# Reading a binder interface: a helical minibinder on proline dipeptidase

The surface covered by this binder is a patch of strands and loops on proline dipeptidase from Bacteria candidate phyla. It joins residues near the start of the target chain to others near its end. The binder has 63 residues and lays two helices across the patch.

Target sequence, possibly one domain of the enzyme: MIDWGVRYKGYVSDMTRTIAIGKPPSRLIKIYEIVREAQTLACEKAKAGMTGAELDAICRDYISQKGFGKYFIHSTGHGIGMEIHELPVIAPKHNAPLPVGSVITCEPGIYIPNLGGARIEDSLVLTAKGAINLSKMVSKKLLVL

Starting binder: NRRRLIKLLEFLKEQLAGLEKMFKKLEREPDTREYKRARPALKAMMAGRKRQIRQVERMIRRQ

The two are predicted to dock like this:
Amino acid sequence: MIDWGVRYKGYVSDMTRTIAIGKPPSRLIKIYEIVREAQTLACEKAKAGMTGAELDAICRDYISQKGFGKYFIHSTGHGIGMEIHELPVIAPKHNAPLPVGSVITCEPGIYIPNLGGARIEDSLVLTAKGAINLSKMVSKKLLVL
Amino acid sequence: NRRRLIKLLEFLKEQLAGLEKMFKKLEREPDTREYKRARPALKAMMAGRKRQIRQVERMIRRQ
């Protein structure tokens, strides 16, 4: 899992891709695929005017429908900006609409104790009609080393 | 081992190439609030991947 942020003109933004070291068991491949589908669906449906709770539900409901909800132990994402502590949260019960131009992460994950986990993270800029996915042209294929 | 590091390096370079393609696409867009925010965020992501590439290149040289 490679996760990194850098500050540029006051922005901190991030992209994560999960990689495997050695051949992963089939159950880890399955959770990777579930995370990839949930994350892709949320990135495709995201738009300004949605709340953090609504956007989080796209990932959380999908992952829960697949049987792994209890292993999705964090928010789907958060806002990116100059002050991280004042940023919106993409999680249940966060009911404020996200304005046009919001920069947020979409980063669902599944983590199974004593087995492993997967997370895929893109950064999005919300528009009135959808989102600009800054990582749109970066593959989500699982790299096995 | 060295083979795994070379594969990781190629992976990171492909990621950077994807980000660079997106950046070129955004350069042609109007300078609205959304695209004003998108460009520096994407530049930050590109800078991060360039650092990771340099880090992996150093690790390969130590092999």
């Amino acid at each position: 899992m490679i996760d990194w942020g850098v500050r540029y003109k006051g922005y901190v933004s991030d992209m994560t891709r999960t990689i495997a070291i050695g051949k992963p068991p089939s159950r880890l491949i399955k959770i990777y695929e579930i995370v990839r589908e949930a994350q892709t669906l949320a990135c495709e449906k995201a738009k300004a005017g949605m709340t953090g709770a609504e956007l989080d539900a796209i990932c959380r409901d999908y992952i829960s429908q697949k049987g792994f909800g209890k292993y999705f132990i964090h928010s789907t994402g958060h806002g990116i900006g100059m002050e991280i502590h004042e940023l919106p949260v993409i999680a249940p019960k966060h009911n404020a609409p996200l304005p046009v131009g919001s920069v947020i992460t979409c980063e669902p994950g599944i983590y199974i104790p004593n087995l492993g986990g997967a997370r895929i993270e893109d950064s999005l800029v919300l528009t009135a009609k959808g989102a600009i996915n800054l990582s749109k042209m970066v593959s989500k294929k699982l790299l096995v080393l | 081992n060295r083979r795994r590091l070379i594969k990781l390096l190629e992976f990171l370079k492909e990621q950077l190439a994807g980000l660079e393609k997106m950046f070129k696409k955004l350069e042609r867009e109007p300078d609205t609030r959304e695209y004003k925010r998108a460009r520096p965020a994407l530049k930050a992501m590109m800078a991060g991947r360039k650092r990771q590439i340099r880090q992996v290149e150093r690790m390969i040289r130590r092999q």

Nothing here rests on measured binding; every structure and every effect is predicted.

In the starting model, binder helix 1 runs past target Leu145, Leu143, Val138 and Met137, while helix 2 crosses target Val100, Gly101, Val103, Ile132 and Leu134. Both helices reach target Met15. All mutations are in the binder, and each variant is built on and compared with the incumbent, the best design so far.

## 1. p.Gly48Arg

Against the starting design, p.Gly48Arg is predicted to give a better binder. Gly48, in helix 2, has no side chain and no lasting contact with the target. Arginine reaches across to form a salt bridge with target Asp14. That charge pair probably explains the gain, although replacing glycine may also steady the helix. This variant becomes the incumbent.

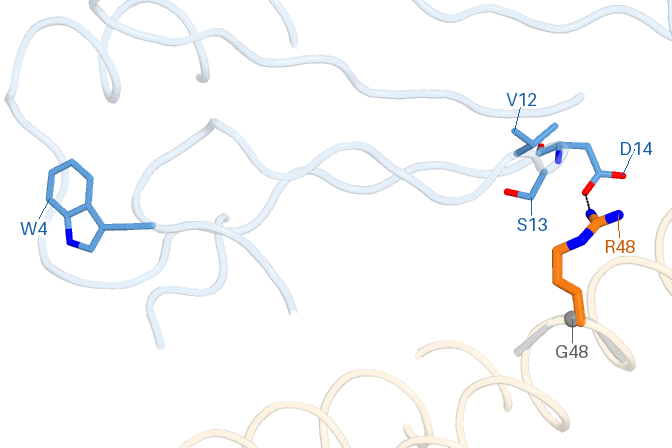
The p.Gly48Arg site, with the old residue in gray, the new side chain in orange and target Trp4, Val12, Ser13 and Asp14 in blue. The close-ups each come from a single predicted structure, whose polar contacts are dashed; a bond that most other predictions lack is treated as absent in the text.

## 2. p.Ala38Ile and p.Leu42Tyr

This variant, modelled in complex with the target, is seemingly a far weaker binder. Both sites lie in helix 2. Ala38 only grazes the target, whereas isoleucine rests against target Val103 and Leu134. Tyr42 keeps leucine's contact with target Leu134 and adds a hydrogen bond to its backbone.

Nearby, however, binder Glu34, Tyr35 and Arg37 lose their packing against target Thr127, Ile132 and Gly101, respectively. The added bulk may displace the helix, though neither mutation can be blamed individually. Both are discarded.

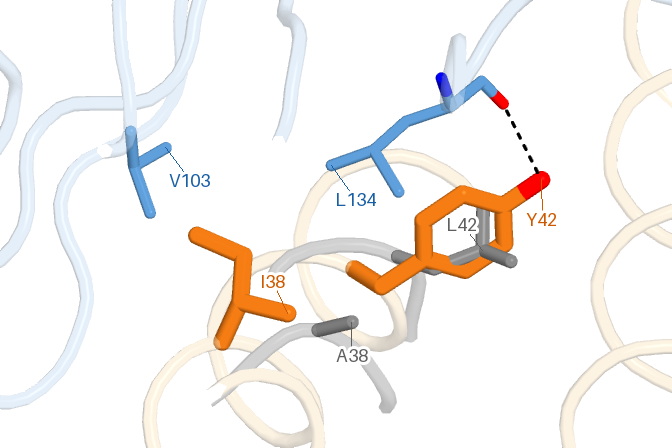
The p.Ala38Ile and p.Leu42Tyr sites beside target Val103 and Leu134, with the old binder superimposed on the new pose.

## 3. p.Arg4Ala and p.Arg48Lys

Under p.Arg4Ala and p.Arg48Lys, the predicted affinity moves downward. In helix 1, Arg4 lies against target Leu145, which alanine scarcely reaches. In helix 2, Lys48 keeps the positive charge but loses the salt bridge to target Asp14. Lysine is shorter than arginine and lacks its flat guanidinium group, which pairs well with a carboxylate. Either loss could matter, and the incumbent stands.

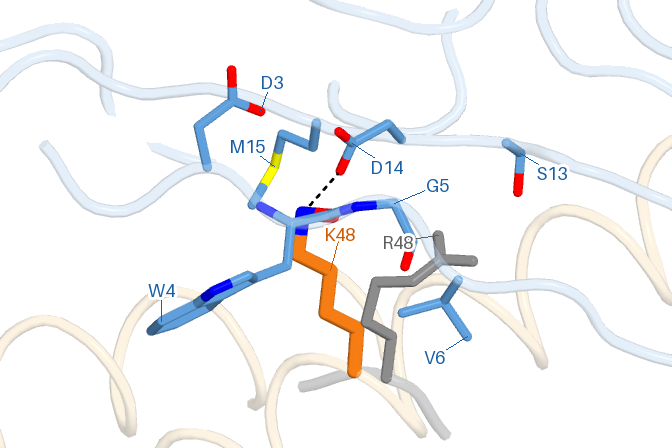
The p.Arg48Lys site, with target residues including Ser13, Asp14 and Met15.

## 4. p.Phe11Ile

Against the incumbent, p.Phe11Ile is predicted to leave binding essentially unchanged. Phe11, in helix 1, sits on target Arg17, Ile19 and Leu143. Isoleucine gives up Arg17 but keeps the aliphatic partners, which suggests that hydrophobic cover matters more here than an aromatic ring. Phe11 stays.

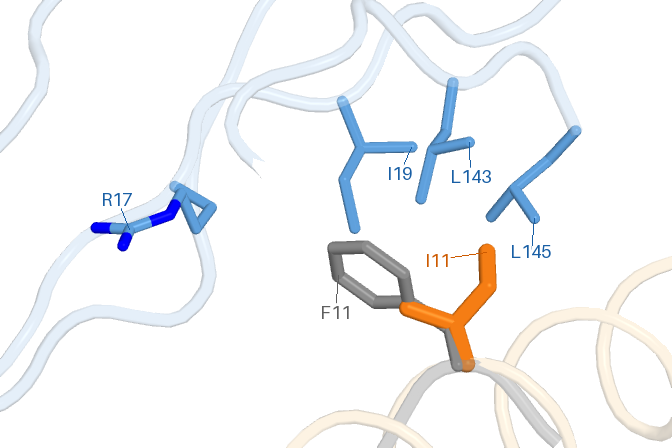
The p.Phe11Ile site, with target Arg17, Ile19, Leu143 and Leu145.

## 5. p.Gln52Arg

The p.Gln52Arg variant is seemingly a stronger binder in the modelled complex. Gln52, a turn beyond Arg48 in helix 2, makes no persistent target contact. Arginine just brushes target Asp3 and Trp4. Attraction to the aspartate is plausible, but no salt bridge appears, and such faint contact explains the gain only in part. The mutation is carried forward.

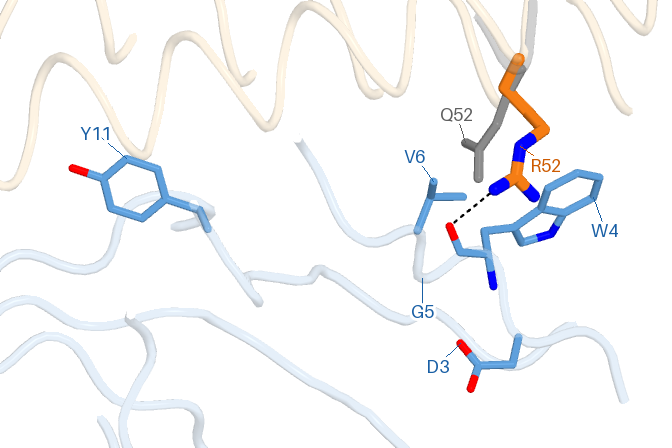
The p.Gln52Arg site, with target residues including Asp3, Trp4 and Tyr11.

## 6. p.Tyr35Ala and p.Lys36Val

With p.Tyr35Ala and p.Lys36Val, the computed affinity falls. Tyr35, in helix 2, covers target Ile132, and alanine is too short to do so. Position 36 has no stable target contact as either lysine or valine. The missing ring is the obvious suspect, but valine also suits helices poorly, and this variant cannot separate the effects. Neither mutation is kept.

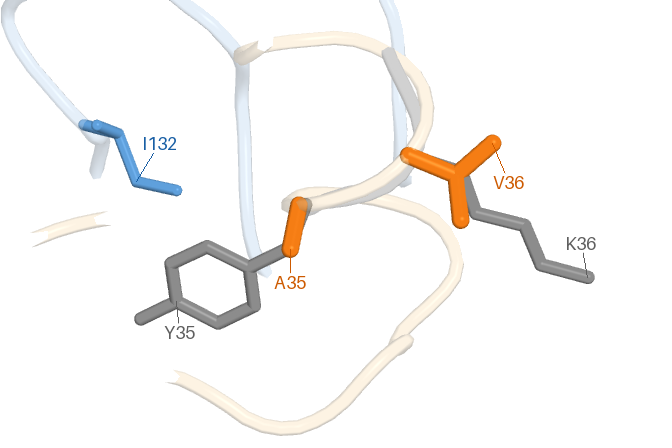
The p.Tyr35Ala and p.Lys36Val sites, with target Ile132.

## 7. p.Lys7Glu and p.Arg37Leu

Relative to the incumbent, p.Lys7Glu with p.Arg37Leu is predicted to make a much poorer binder. Position 7, in helix 1, still touches target Leu145 after its charge is reversed. In helix 2, Arg37 hydrogen-bonds to the backbone of target Gly101 and lies against both Gly101 and Val103. Leucine, whose side chain cannot donate a hydrogen bond, retains only the Gly101 packing. The contacts implicate position 37, without excluding a cost from Glu7. The incumbent is retained.

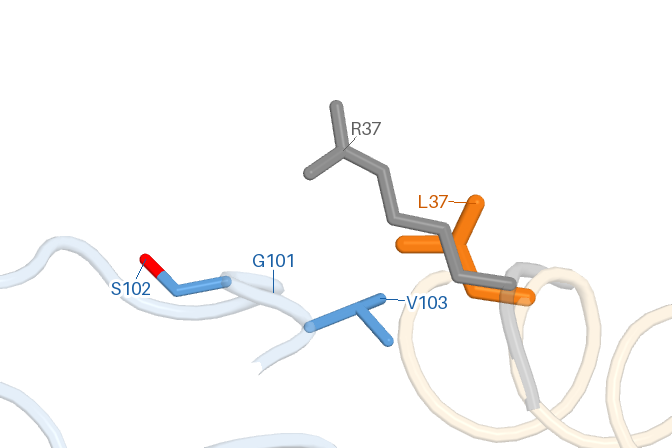
The p.Arg37Leu site, with target Gly101, Ser102 and Val103.

## 8. p.Gly18Ala and p.Arg51Gln

Modelled with the target, this variant is seemingly no different as a binder. In helix 1, alanine's methyl group turns the marginal contact of Gly18 with target Met137 and Val138 into proper packing. Position 51, in helix 2, stays clear of the target with either residue. The new packing may be worth little, or the mutations may offset each other. The pair is not adopted.

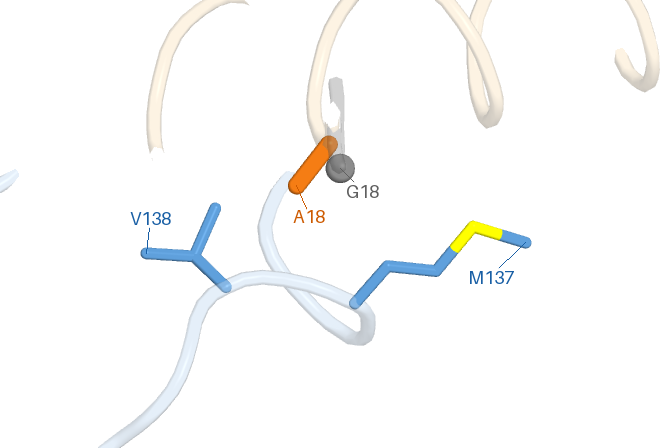
The p.Gly18Ala site, with target Met137 and Val138.

## 9. p.Arg28Lys and p.Arg33Leu

Under p.Arg28Lys and p.Arg33Leu, the predicted affinity moves upward. Position 28, in helix 1, has no regular target partner before or after. In helix 2, Arg33 only skims target Val100 and Gly101, whereas leucine settles onto Gly101. Binder Arg48 also gains packing against target Asp14.

Glycine leaves its backbone exposed, and a compact nonpolar side chain may cover it better than a flexible charged one. The credit nevertheless belongs to the pair, and both mutations enter the incumbent.

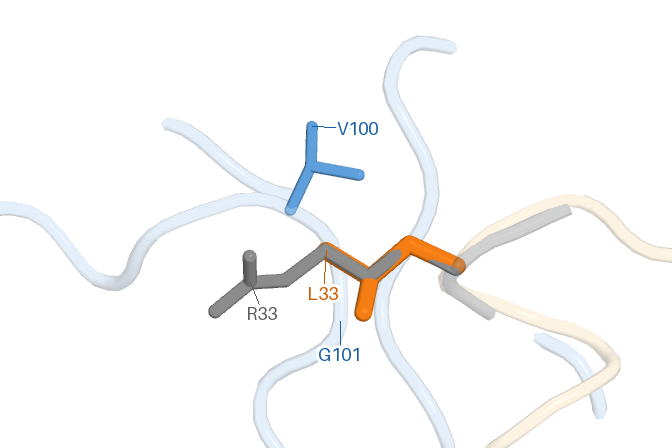
The p.Arg33Leu site, with target Val100 and Gly101.

## 10. p.Leu12Met and p.Arg37Tyr

Against the incumbent, p.Leu12Met with p.Arg37Tyr is predicted to give a far poorer binder. In helix 1, methionine reaches target Trp4, where Leu12 has no sustained contact. Tyr37 loses arginine's hydrogen bond and packing at target Gly101, and hardly meets Val103. Binder Leu33 also leaves Gly101, and the salt bridge that binder Arg49 makes with target Asp14 in the incumbent disappears.

As in variant 7, losing the backbone bond accompanies a large predicted drop. Arg37 therefore looks important, though neither variant changes it alone. Both mutations are dropped.

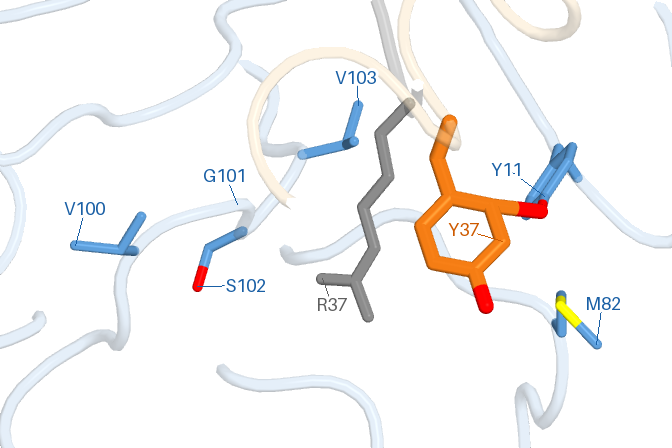
The p.Arg37Tyr site, with target residues including Val100, Gly101, Ser102 and Val103.

## 11. p.Glu34Leu

The p.Glu34Leu variant is seemingly a much weaker binder in the model. Glu34, in helix 2, lies against target Val100 and Thr127. Leucine loses both and merely grazes target Val125. Binder Tyr35 also slips off target Ile132, and binder Arg48 and Arg49 lose contacts with target Asp14. A branched nonpolar side chain may fit this partly polar spot badly enough to shift the helix. Glu34 remains.

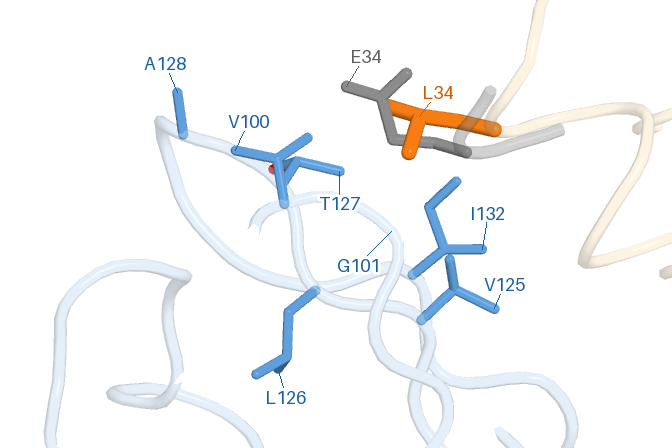
The p.Glu34Leu site, with target residues including Val100, Val125, Thr127 and Ile132.

## 12. p.Arg4Gln

With p.Arg4Gln, the computed affinity declines. Glutamine still rests on target Leu145, so the local contacts do not explain the result. Far away, binder Met45 and Arg49 lose contacts with target Asp14. Arginine's length or charge may help at position 4, a reading that also fits the alanine in variant 3. Arg4 is kept.

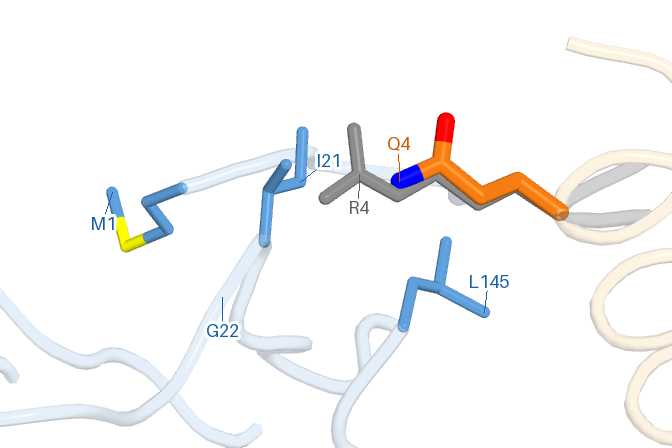
The p.Arg4Gln site, with target Met1, Ile21, Gly22 and Leu145.

## 13. p.Tyr35Arg and p.Met45Ser

Compared with the incumbent, p.Tyr35Arg with p.Met45Ser is predicted to produce a poorer binder. Arg35 preserves the contact with target Ile132. Further along helix 2, Met45 spans target Asp14 and Leu134, and the small, polar serine reaches neither. Binder Arg48 and Arg49 lose Asp14 contacts too. Methionine probably fills a useful space, although arginine may also be an imperfect substitute for the tyrosine ring. The incumbent stands.

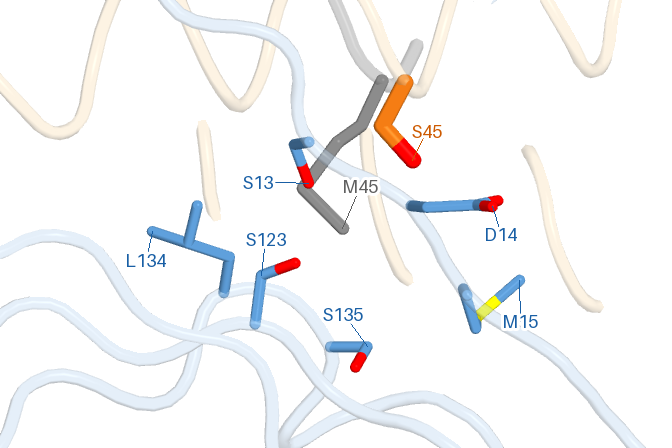
The p.Met45Ser site, with target residues including Asp14, Met15 and Leu134.

## 14. p.Glu34Met

In the modelled complex, the p.Glu34Met variant is seemingly a weaker binder. Methionine keeps glutamate's contacts with target Val100 and Thr127 and adds Val125, so lost packing is not the explanation. Its unbranched chain may be why the predicted penalty is smaller than leucine's. Both replacements remove the carboxylate, which suggests that charge or polarity matters here, although no specific bond shows why. Glu34 again stays.

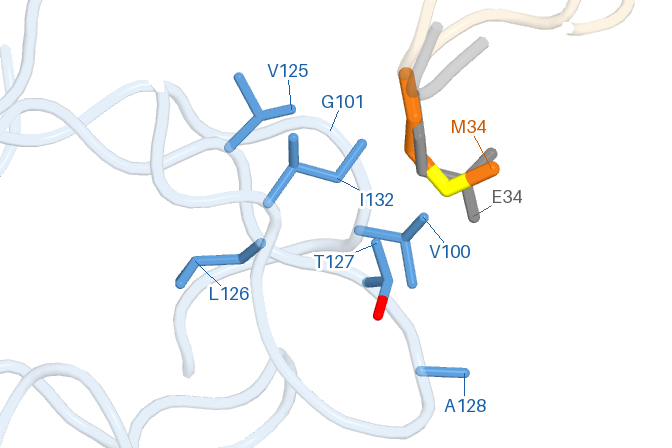
The p.Glu34Met site, with target residues including Val100, Val125, Thr127 and Ile132.

## 15. p.Gln63Asn

Under p.Gln63Asn, the predicted affinity barely moves. This is the binder's terminal residue, in a loop away from the target, where shortening an amide side chain should matter little. Binder Arg48 loses its packing against target Asp14, at no evident cost. The mutation is not carried forward.

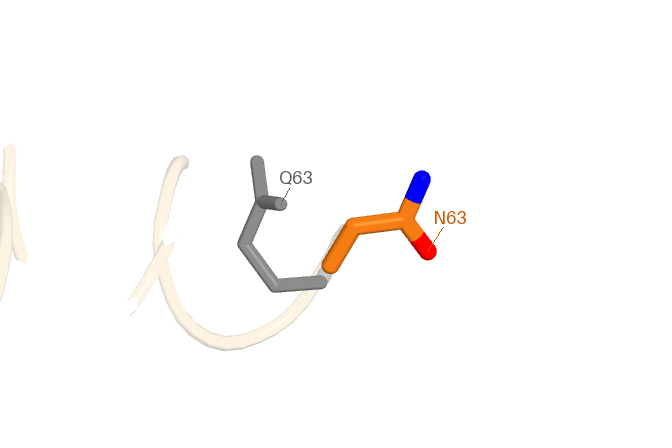
The p.Gln63Asn site, with no target residue near enough to be drawn.

## 16. p.Leu12Glu

Against the incumbent, p.Leu12Glu is predicted to leave binding about the same. Neither side chain engages the target from this helix 1 position. Binder Arg49 loses its salt bridge to target Asp14 and its packing on target Met15, so we should be wary of blaming that bridge alone for the declines in other variants. Leu12 stays.

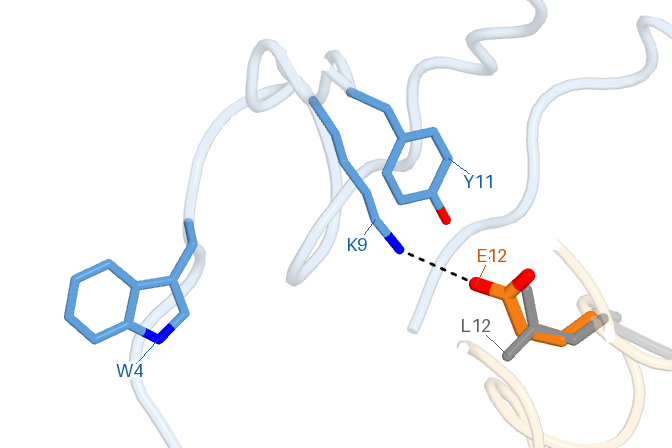
The p.Leu12Glu site, with target Trp4, Lys9 and Tyr11.

## What this target wants from a binder

The best design overall is variant 9, which carries p.Arg28Lys, p.Arg33Leu, p.Gly48Arg and p.Gln52Arg. It is predicted to bind far better than the starting design, and its interface is modelled with confidence.

Final binder: NRRRLIKLLEFLKEQLAGLEKMFKKLEKEPDTLEYKRARPALKAMMARRKRRIRQVERMIRRQ

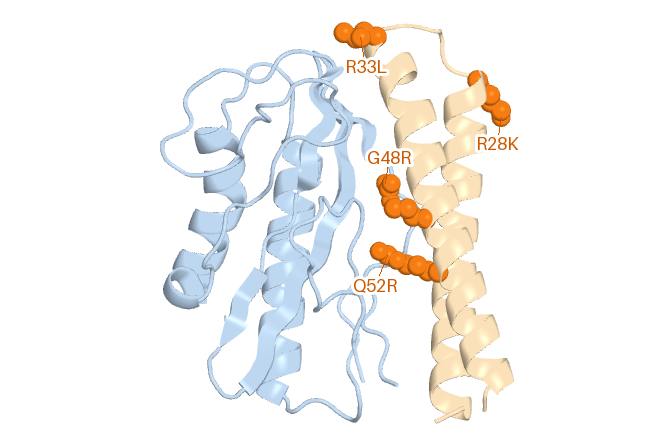
The whole final complex, with the target in pale blue, the binder in pale orange and the side chains that differ from the start as orange spheres.

The predictions favor a helix 2 that meets the target's acidic residues with arginine. Binder Arg48 pairs with target Asp14, and binder Arg52 near target Asp3 also helps. Binder Arg49 bonds to Asp14 and the target Met15 backbone, but is never itself mutated.

Earlier in that helix, the models favor glutamate at binder position 34, against target Val100 and Thr127. With the caution due to paired mutations, they also favor Arg37 bonded to the target Gly101 backbone, Leu33 over the same glycine, Tyr35 on target Ile132 and Met45 against target Leu134. In helix 1, they prefer Arg4 beside target Leu145 and accept either phenylalanine or isoleucine at position 11, over target Ile19 and Leu143.

The predictions argue against nonpolar replacements for binder Glu34, removing the arginines at positions 4, 37 and 48, trimming positions 35 or 45 to small side chains, and enlarging positions 38 and 42 together. On this surface, added contact alone does not ensure stronger predicted binding.